Engineer: The target is Photosystem II extrinsic protein V from Gloeobacter violaceus.

Target sequence: DDDRDAAALKDKYVTVNLGVRGPVDLPADGVGNLQTFSPQQIYAGKKLFESNCQNCHVGGTTTPNPKVSLALAKLQGATPPRDNIQSLVQYMRLPMSYDGSEETFNCRKSDWIEDDEAQNLAAFILRASQKARGWGTARLEANQDSMTTAPP

Starting binder: MVDYEKKPDYEEFKKFRPRFIYKLYQVNKEIMGGTDIDFETFFKRSTEAYKPVMLKFYYEQFLKWKAQQ

This is the structural model for those sequences.
Amino acid sequence: DDDRDAAALKDKYVTVNLGVRGPVDLPADGVGNLQTFSPQQIYAGKKLFESNCQNCHVGGTTTPNPKVSLALAKLQGATPPRDNIQSLVQYMRLPMSYDGSEETFNCRKSDWIEDDEAQNLAAFILRASQKARGWGTARLEANQDSMTTAPP
Amino acid sequence: MVDYEKKPDYEEFKKFRPRFIYKLYQVNKEIMGGTDIDFETFFKRSTEAYKPVMLKFYYEQFLKWKAQQ
């Protein structure tokens, strides 16, 4: 716990790029309520994203379906809007199409994440969508230049 | 499920995939300010998670790249 707490405040992405040096308020729901998250909770969400999400959500995109990235404008444009903690957690439990009309491919089993972890993951995603430069907008298409760099 | 090993261009796709996934890894490092995950781990997760969906994505990117040659 102490090591994790120290790691959160030493992580420049959390403290600088996301501007989380102390508790921050994020939209809890679609009706104006706020929920407070600590730097430690945002950092925990980042680690969960790295472990569970980033291989498909590269830089906040959605590689299998680039039209529905995790960029703030895309979260806001979903039906219902996903730019709040409650809606993001609900989506993680039961993924829905962008227009909300049908269930879509579930990238995880329904019980893959604990409630507090889902809250922290949603908080990281939402804060990154608000503050991280480039989040959800990278072009991921292969091209000649990208194929000249050998992996280590 | 599509059997990519039976595709006539499979050996070329097999060489393409790690290079493309490395590009994705570098994009993550750029946009997330670095990551504690090394490329070996990222590659393993990228090839094992939701395999039919991700294989389709990688193969589609391979075909797009090949068409540009």

Analyst: All structures and outcomes here are computed predictions, untested by experiment.

Engineer: Does the candidate with binder swaps Y22R and I31T outperform the starting design?

Analyst: No, it is predicted to underperform. Y22 lies along target T149 through P152, whereas arginine reaches only P151 and P152, hydrogen-bonding to their backbone. T31 keeps target Y13 and G59 but loses G134 and W135. Reduced nonpolar packing at either site may be responsible.

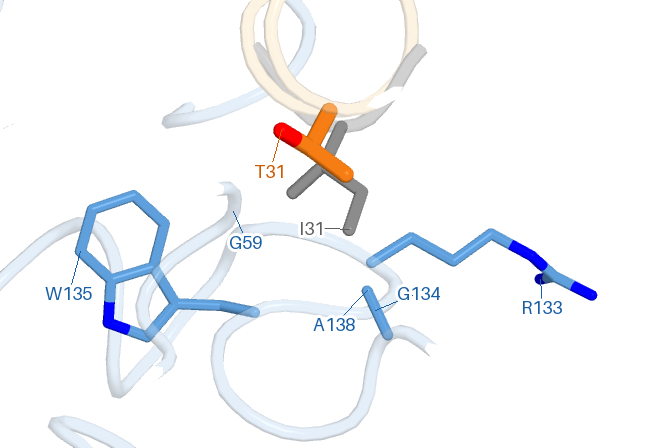
I31T near target G59, G134 and W135, with the old side chain gray, the new one orange and target residues blue. Only one of the repeated predictions is pictured each time, with dashes for its possible hydrogen bonds; only those that persist from model to model count as bonds in the text.

Engineer: Would M32E with S46N make binding worse or better?

Analyst: Far worse, with no reliable bound arrangement predicted. M32 nestles against target Y13, F49, F124 and W135, an aromatic patch probably hostile to charge. S46 only grazes target N55, though its swap may contribute.

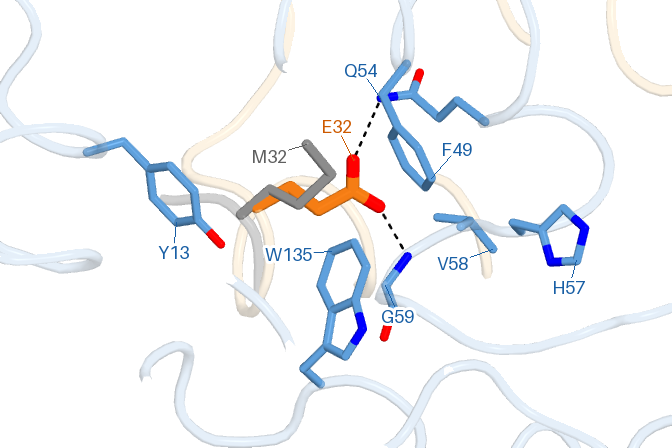
M32E near target Y13, F49 and W135.

Engineer: Is F57H with W65Y a gain or a loss?

Analyst: Seemingly a wash in the predictions. H57 still rests on target T63, while Y65 keeps tryptophan's contacts with target A142, N143 and M147 and adds Q144. Neither swap is kept.

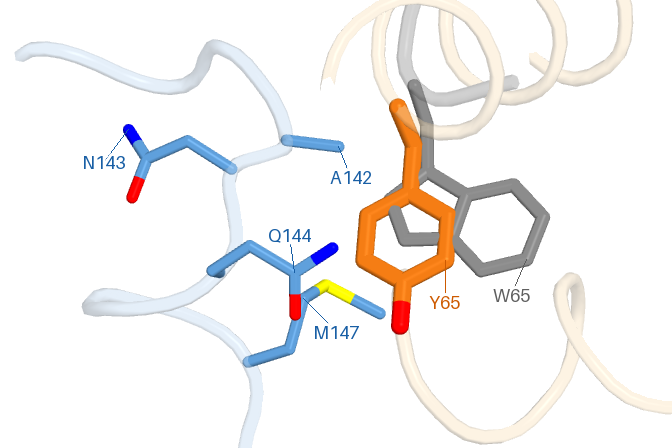
W65Y beside target A142, N143, Q144 and M147.

Engineer: Rate W65M: helps, hurts, or neutral?

Analyst: Neutral, as modelled. Methionine holds target A142 and N143 and trades M147 for Q144, suggesting that a ring is optional here. W65 stays.

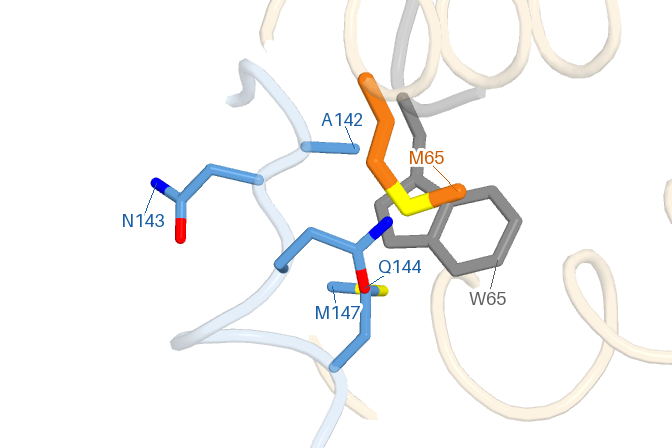
W65M beside target A142, N143, Q144 and M147.

Engineer: Is V27Q with V53Y predicted to strengthen or weaken binding?

Analyst: Predicted to strengthen it, making this candidate the current lead. In the binder's first helix, V27 touches target V58 and L140; glutamine instead meets A138 and R139, hydrogen-bonding to the latter's backbone. In the third helix, position 53 moves from target P64 to F105. The new bond, the aromatic pairing or both may help.

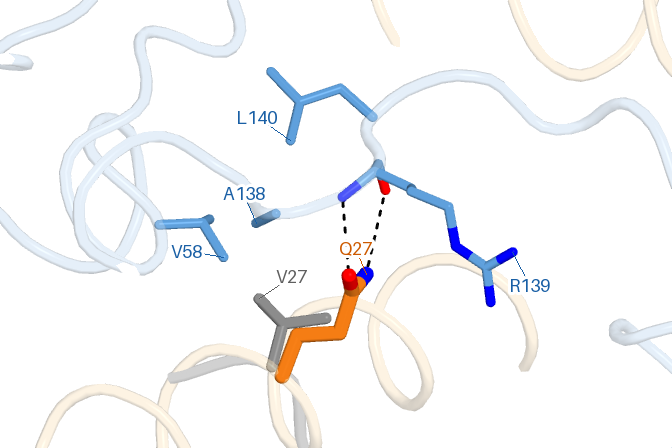
V27Q among target V58, A138, R139 and L140.

Engineer: Does F20D with Y53W outperform the current lead?

Analyst: No, it is predicted to fall far behind, without a convincing complex. F20 covers target L140, A142 and M147, where burying aspartate is probably costly. Tryptophan might also disturb Y53's fit against target F105.

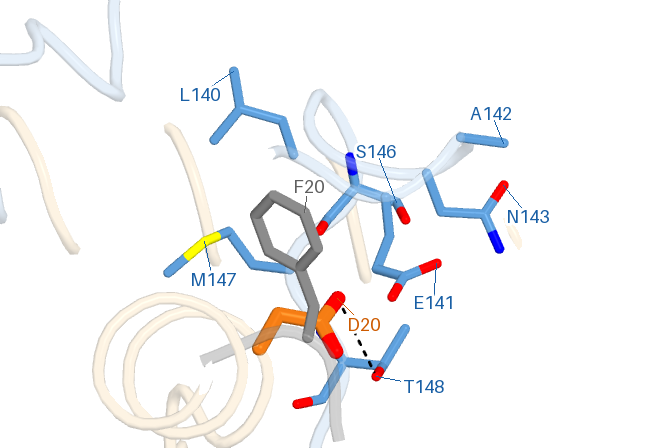
F20D facing target L140, A142 and M147.

Engineer: Would K23N with M32L make binding worse or better?

Analyst: Better, by prediction, and both join the current lead. K23 leans on target M147, while the shorter asparagine hydrogen-bonds to the backbone of target S146. L32 preserves hydrophobic packing against target F49 and F124, and its backbone gains a hydrogen bond to target K46. Neither swap can be credited alone.

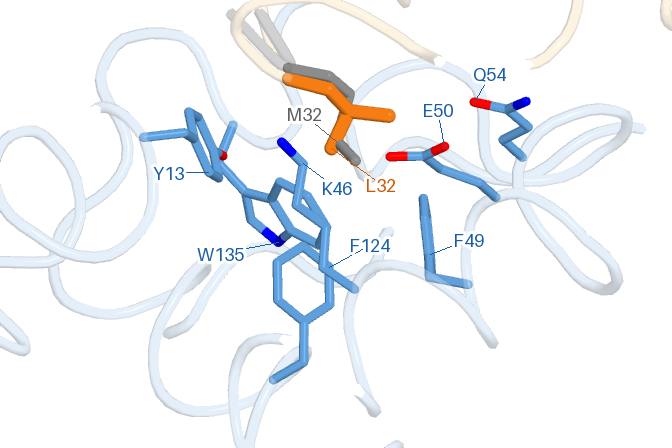
M32L near target K46, F49 and F124.

Engineer: Is P52Y a gain or a loss?

Analyst: A predicted gain, and it carries forward. Neither residue touches the target consistently, so contacts do not explain it. Replacing proline might steady the binder's third helix.

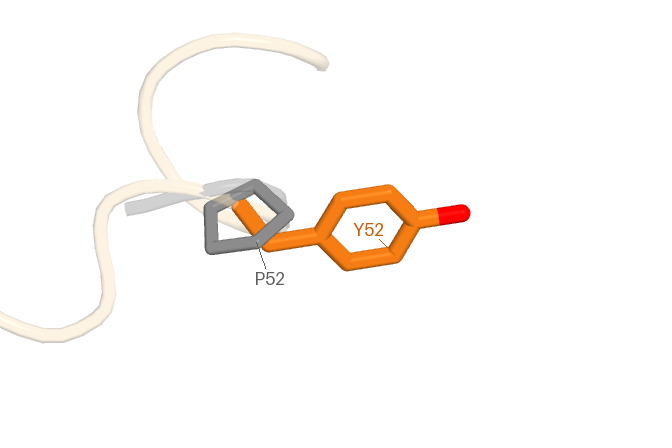
P52Y, with no target residue close enough to draw.

Engineer: Rate F20D with L24V: helps, hurts, or neutral?

Analyst: Hurts badly, with no dependable placement predicted. Aspartate again replaces the ring covering target L140, A142 and M147, while valine shortens the side chain reaching target V58 and L140. Both F20D candidates suggest this surface needs hydrophobic cover, though neither isolates that swap.

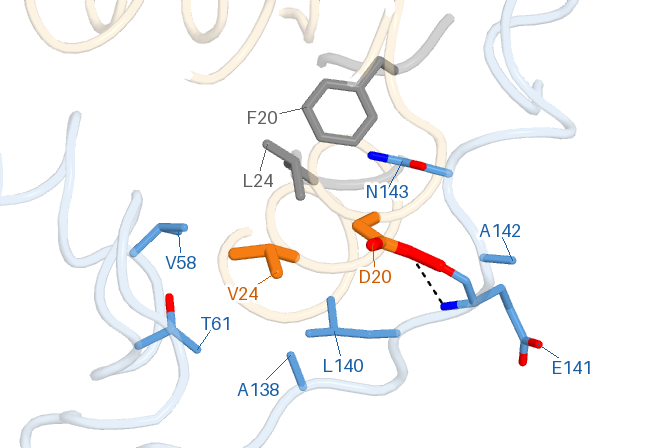
F20D and L24V near target V58, L140 and A142, with the old binder overlaid on the new pose.

Engineer: Is D36M predicted to strengthen or weaken binding?

Analyst: Predicted to weaken it. D36, in a binder loop, forms a salt bridge with target K47 but sits near the like-charged target E50. Methionine touches both without that bridge, and binder T35 loses its hydrogen bond to E50. Those attractions apparently outweigh the repulsion.

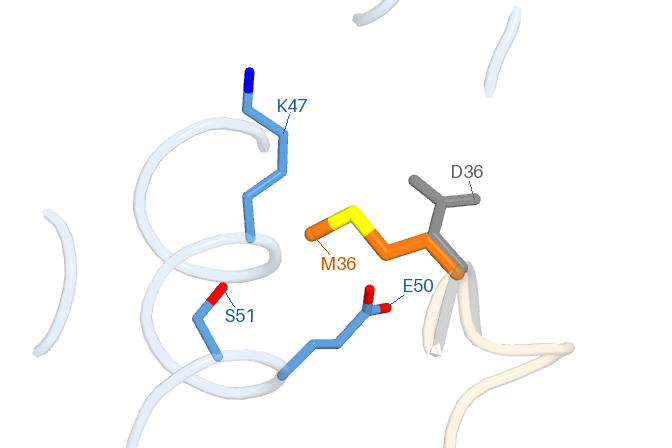
D36M beside target K47, E50 and S51.

Engineer: Does Y50F with Y53E outperform the current lead?

Analyst: No, predicted performance is on par, so both tyrosines stay. F50 loses hydrogen bonds to target R108 and the C107 backbone, but still lies against F105 and C107 and adds C56. E53 leaves target F105 and merely brushes P64. The lost contacts seem dispensable or compensated.

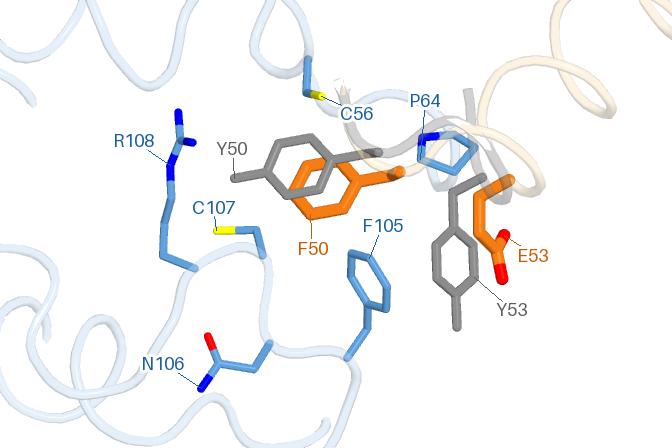
Y50F and Y53E near target C56, P64, F105, C107 and R108.

Engineer: Would W65H make binding worse or better?

Analyst: Far worse in the prediction, which finds no trustworthy fit. W65 spans target A142, N143, Q144 and M147. Since earlier candidates tolerate methionine and tyrosine, histidine may offer too little nonpolar surface.

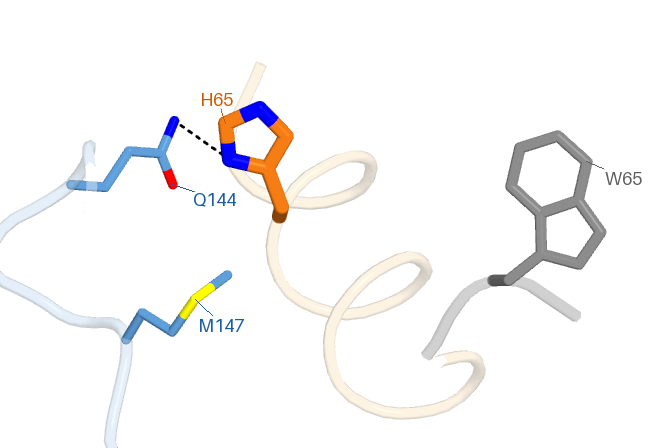
W65H near target Q144 and M147, with the old binder overlaid on the new pose.

Engineer: Is L32M with Y53A a gain or a loss?

Analyst: A predicted loss. Methionine keeps target F49 and adds E50 and F124, but L32's backbone hydrogen bond to target K46 disappears. Alanine gives up target F105. Because the Y53E candidate also loses F105 without penalty, that contact alone may not explain this.

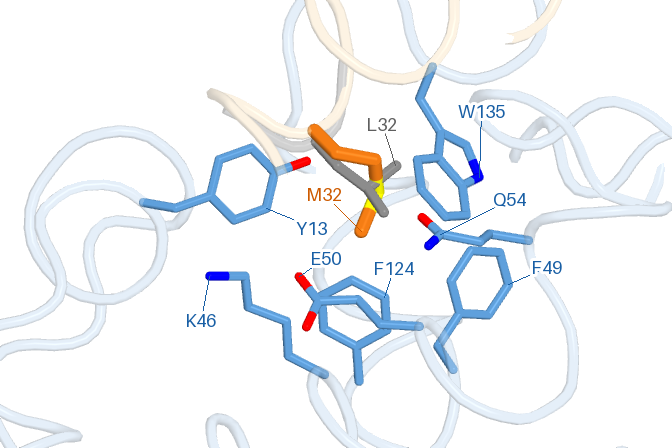
L32M near target K46, F49, E50 and F124.

Engineer: Rate N23K with L32M: helps, hurts, or neutral?

Analyst: Hurts greatly, as computed. Lysine leaves target S146 for a salt bridge with D145 and a hydrogen bond to the R139 backbone, while position 32 again loses target K46. Binder F16 and R19 also come off target M147, so disturbed packing along the first helix may outweigh the new bonds.

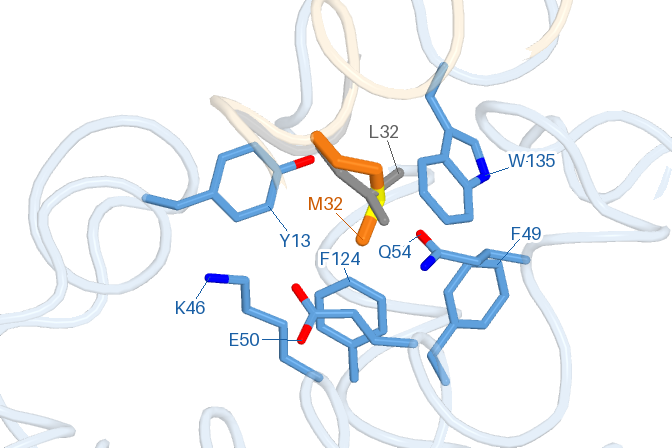
L32M beside target K46, F49 and F124.

Engineer: Is I37Y predicted to strengthen or weaken binding?

Analyst: Predicted to weaken it. I37 rests against target E50, and tyrosine adds hydrogen bonds to that residue's backbone and to target Q54 and N55. However, binder T35 loses its bonds to E50 and Q54, and binder L32 its bond to target K46. The larger ring plausibly unsettles the binder's loop.

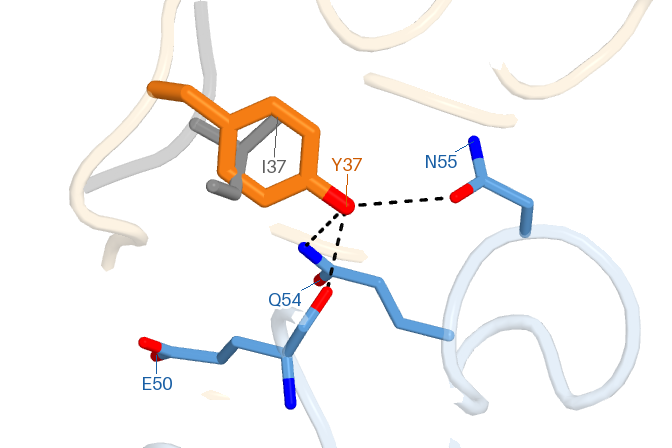
I37Y beside target E50, Q54 and N55.

Engineer: Does R45T outperform the current lead?

Analyst: No, it is predicted to underperform severely, with no clear binding mode. R45 only skims target E50, S51 and N55, so contacts explain little. Beta-branched threonine may destabilize the binder's second helix.

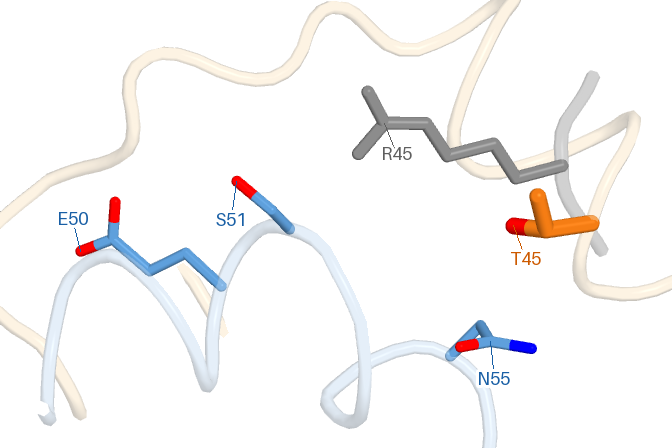
R45T near target E50, S51 and N55.

Engineer: Would L32D make binding worse or better?

Analyst: Far worse, as modelled. Aspartate still touches target F49 and hydrogen-bonds to Q54 and the G59 backbone, but the K46 bond goes. Binder L24 also loses target V58, and binder Q27 its bond to target R139. As with the M32E candidate, charge in this aromatic patch is a likely problem.

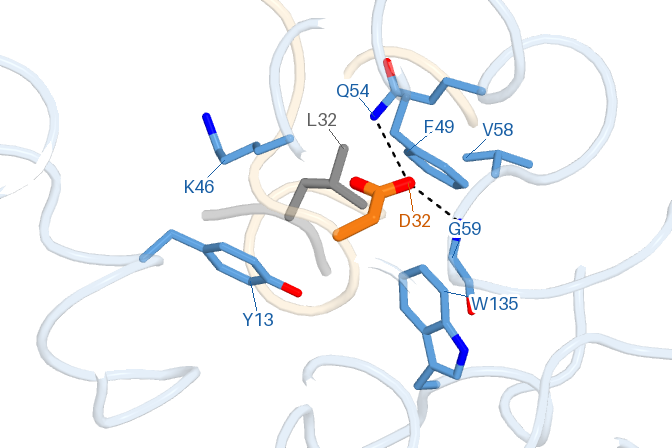
L32D among target F49, Q54, G59 and W135.

Engineer: Which candidate is best overall?

Analyst: The one carrying K23N, V27Q, M32L, P52Y and V53Y, which is predicted to bind far better than the start.

Final binder: MVDYEKKPDYEEFKKFRPRFIYNLYQQNKEILGGTDIDFETFFKRSTEAYKYYMLKFYYEQFLKWKAQQ

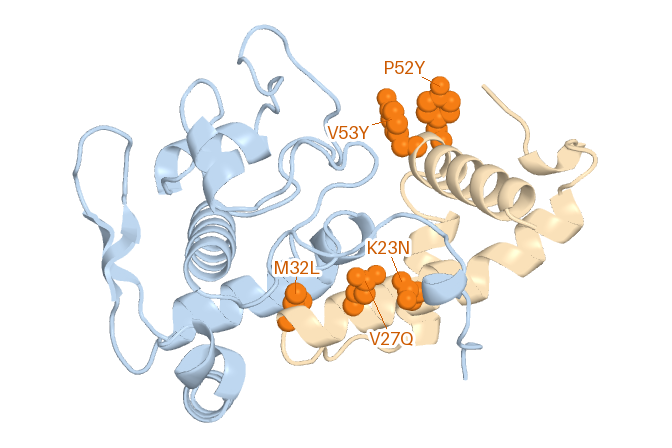
The final complex, with the target pale blue, the binder pale orange and side chains that differ from the start as orange spheres.

Engineer: What does this target want from a binder?

Analyst: The predictions favor a hydrophobic face on the first helix. Binder F16, F20 and L24 cover target V58, L140, A142 and M147, while Y22 follows the target's proline-rich tail. Binder I31 and L32 meet target W135 and F49. Around that face, they favor neutral polar N23 and Q27, each introduced alongside another swap, and a loop that preserves the polar bonds of binder T35 and D36.

Further along the binder, they favor keeping R45, a ring at 50, tyrosine at 52 and a sizeable, largely nonpolar side chain at 65. Y53 suits target F105 but appears replaceable. They disfavor acidic residues at 32 and probably 20, threonine at 45, histidine at 65, and swaps that add polar bonds at the expense of their neighbors' contacts.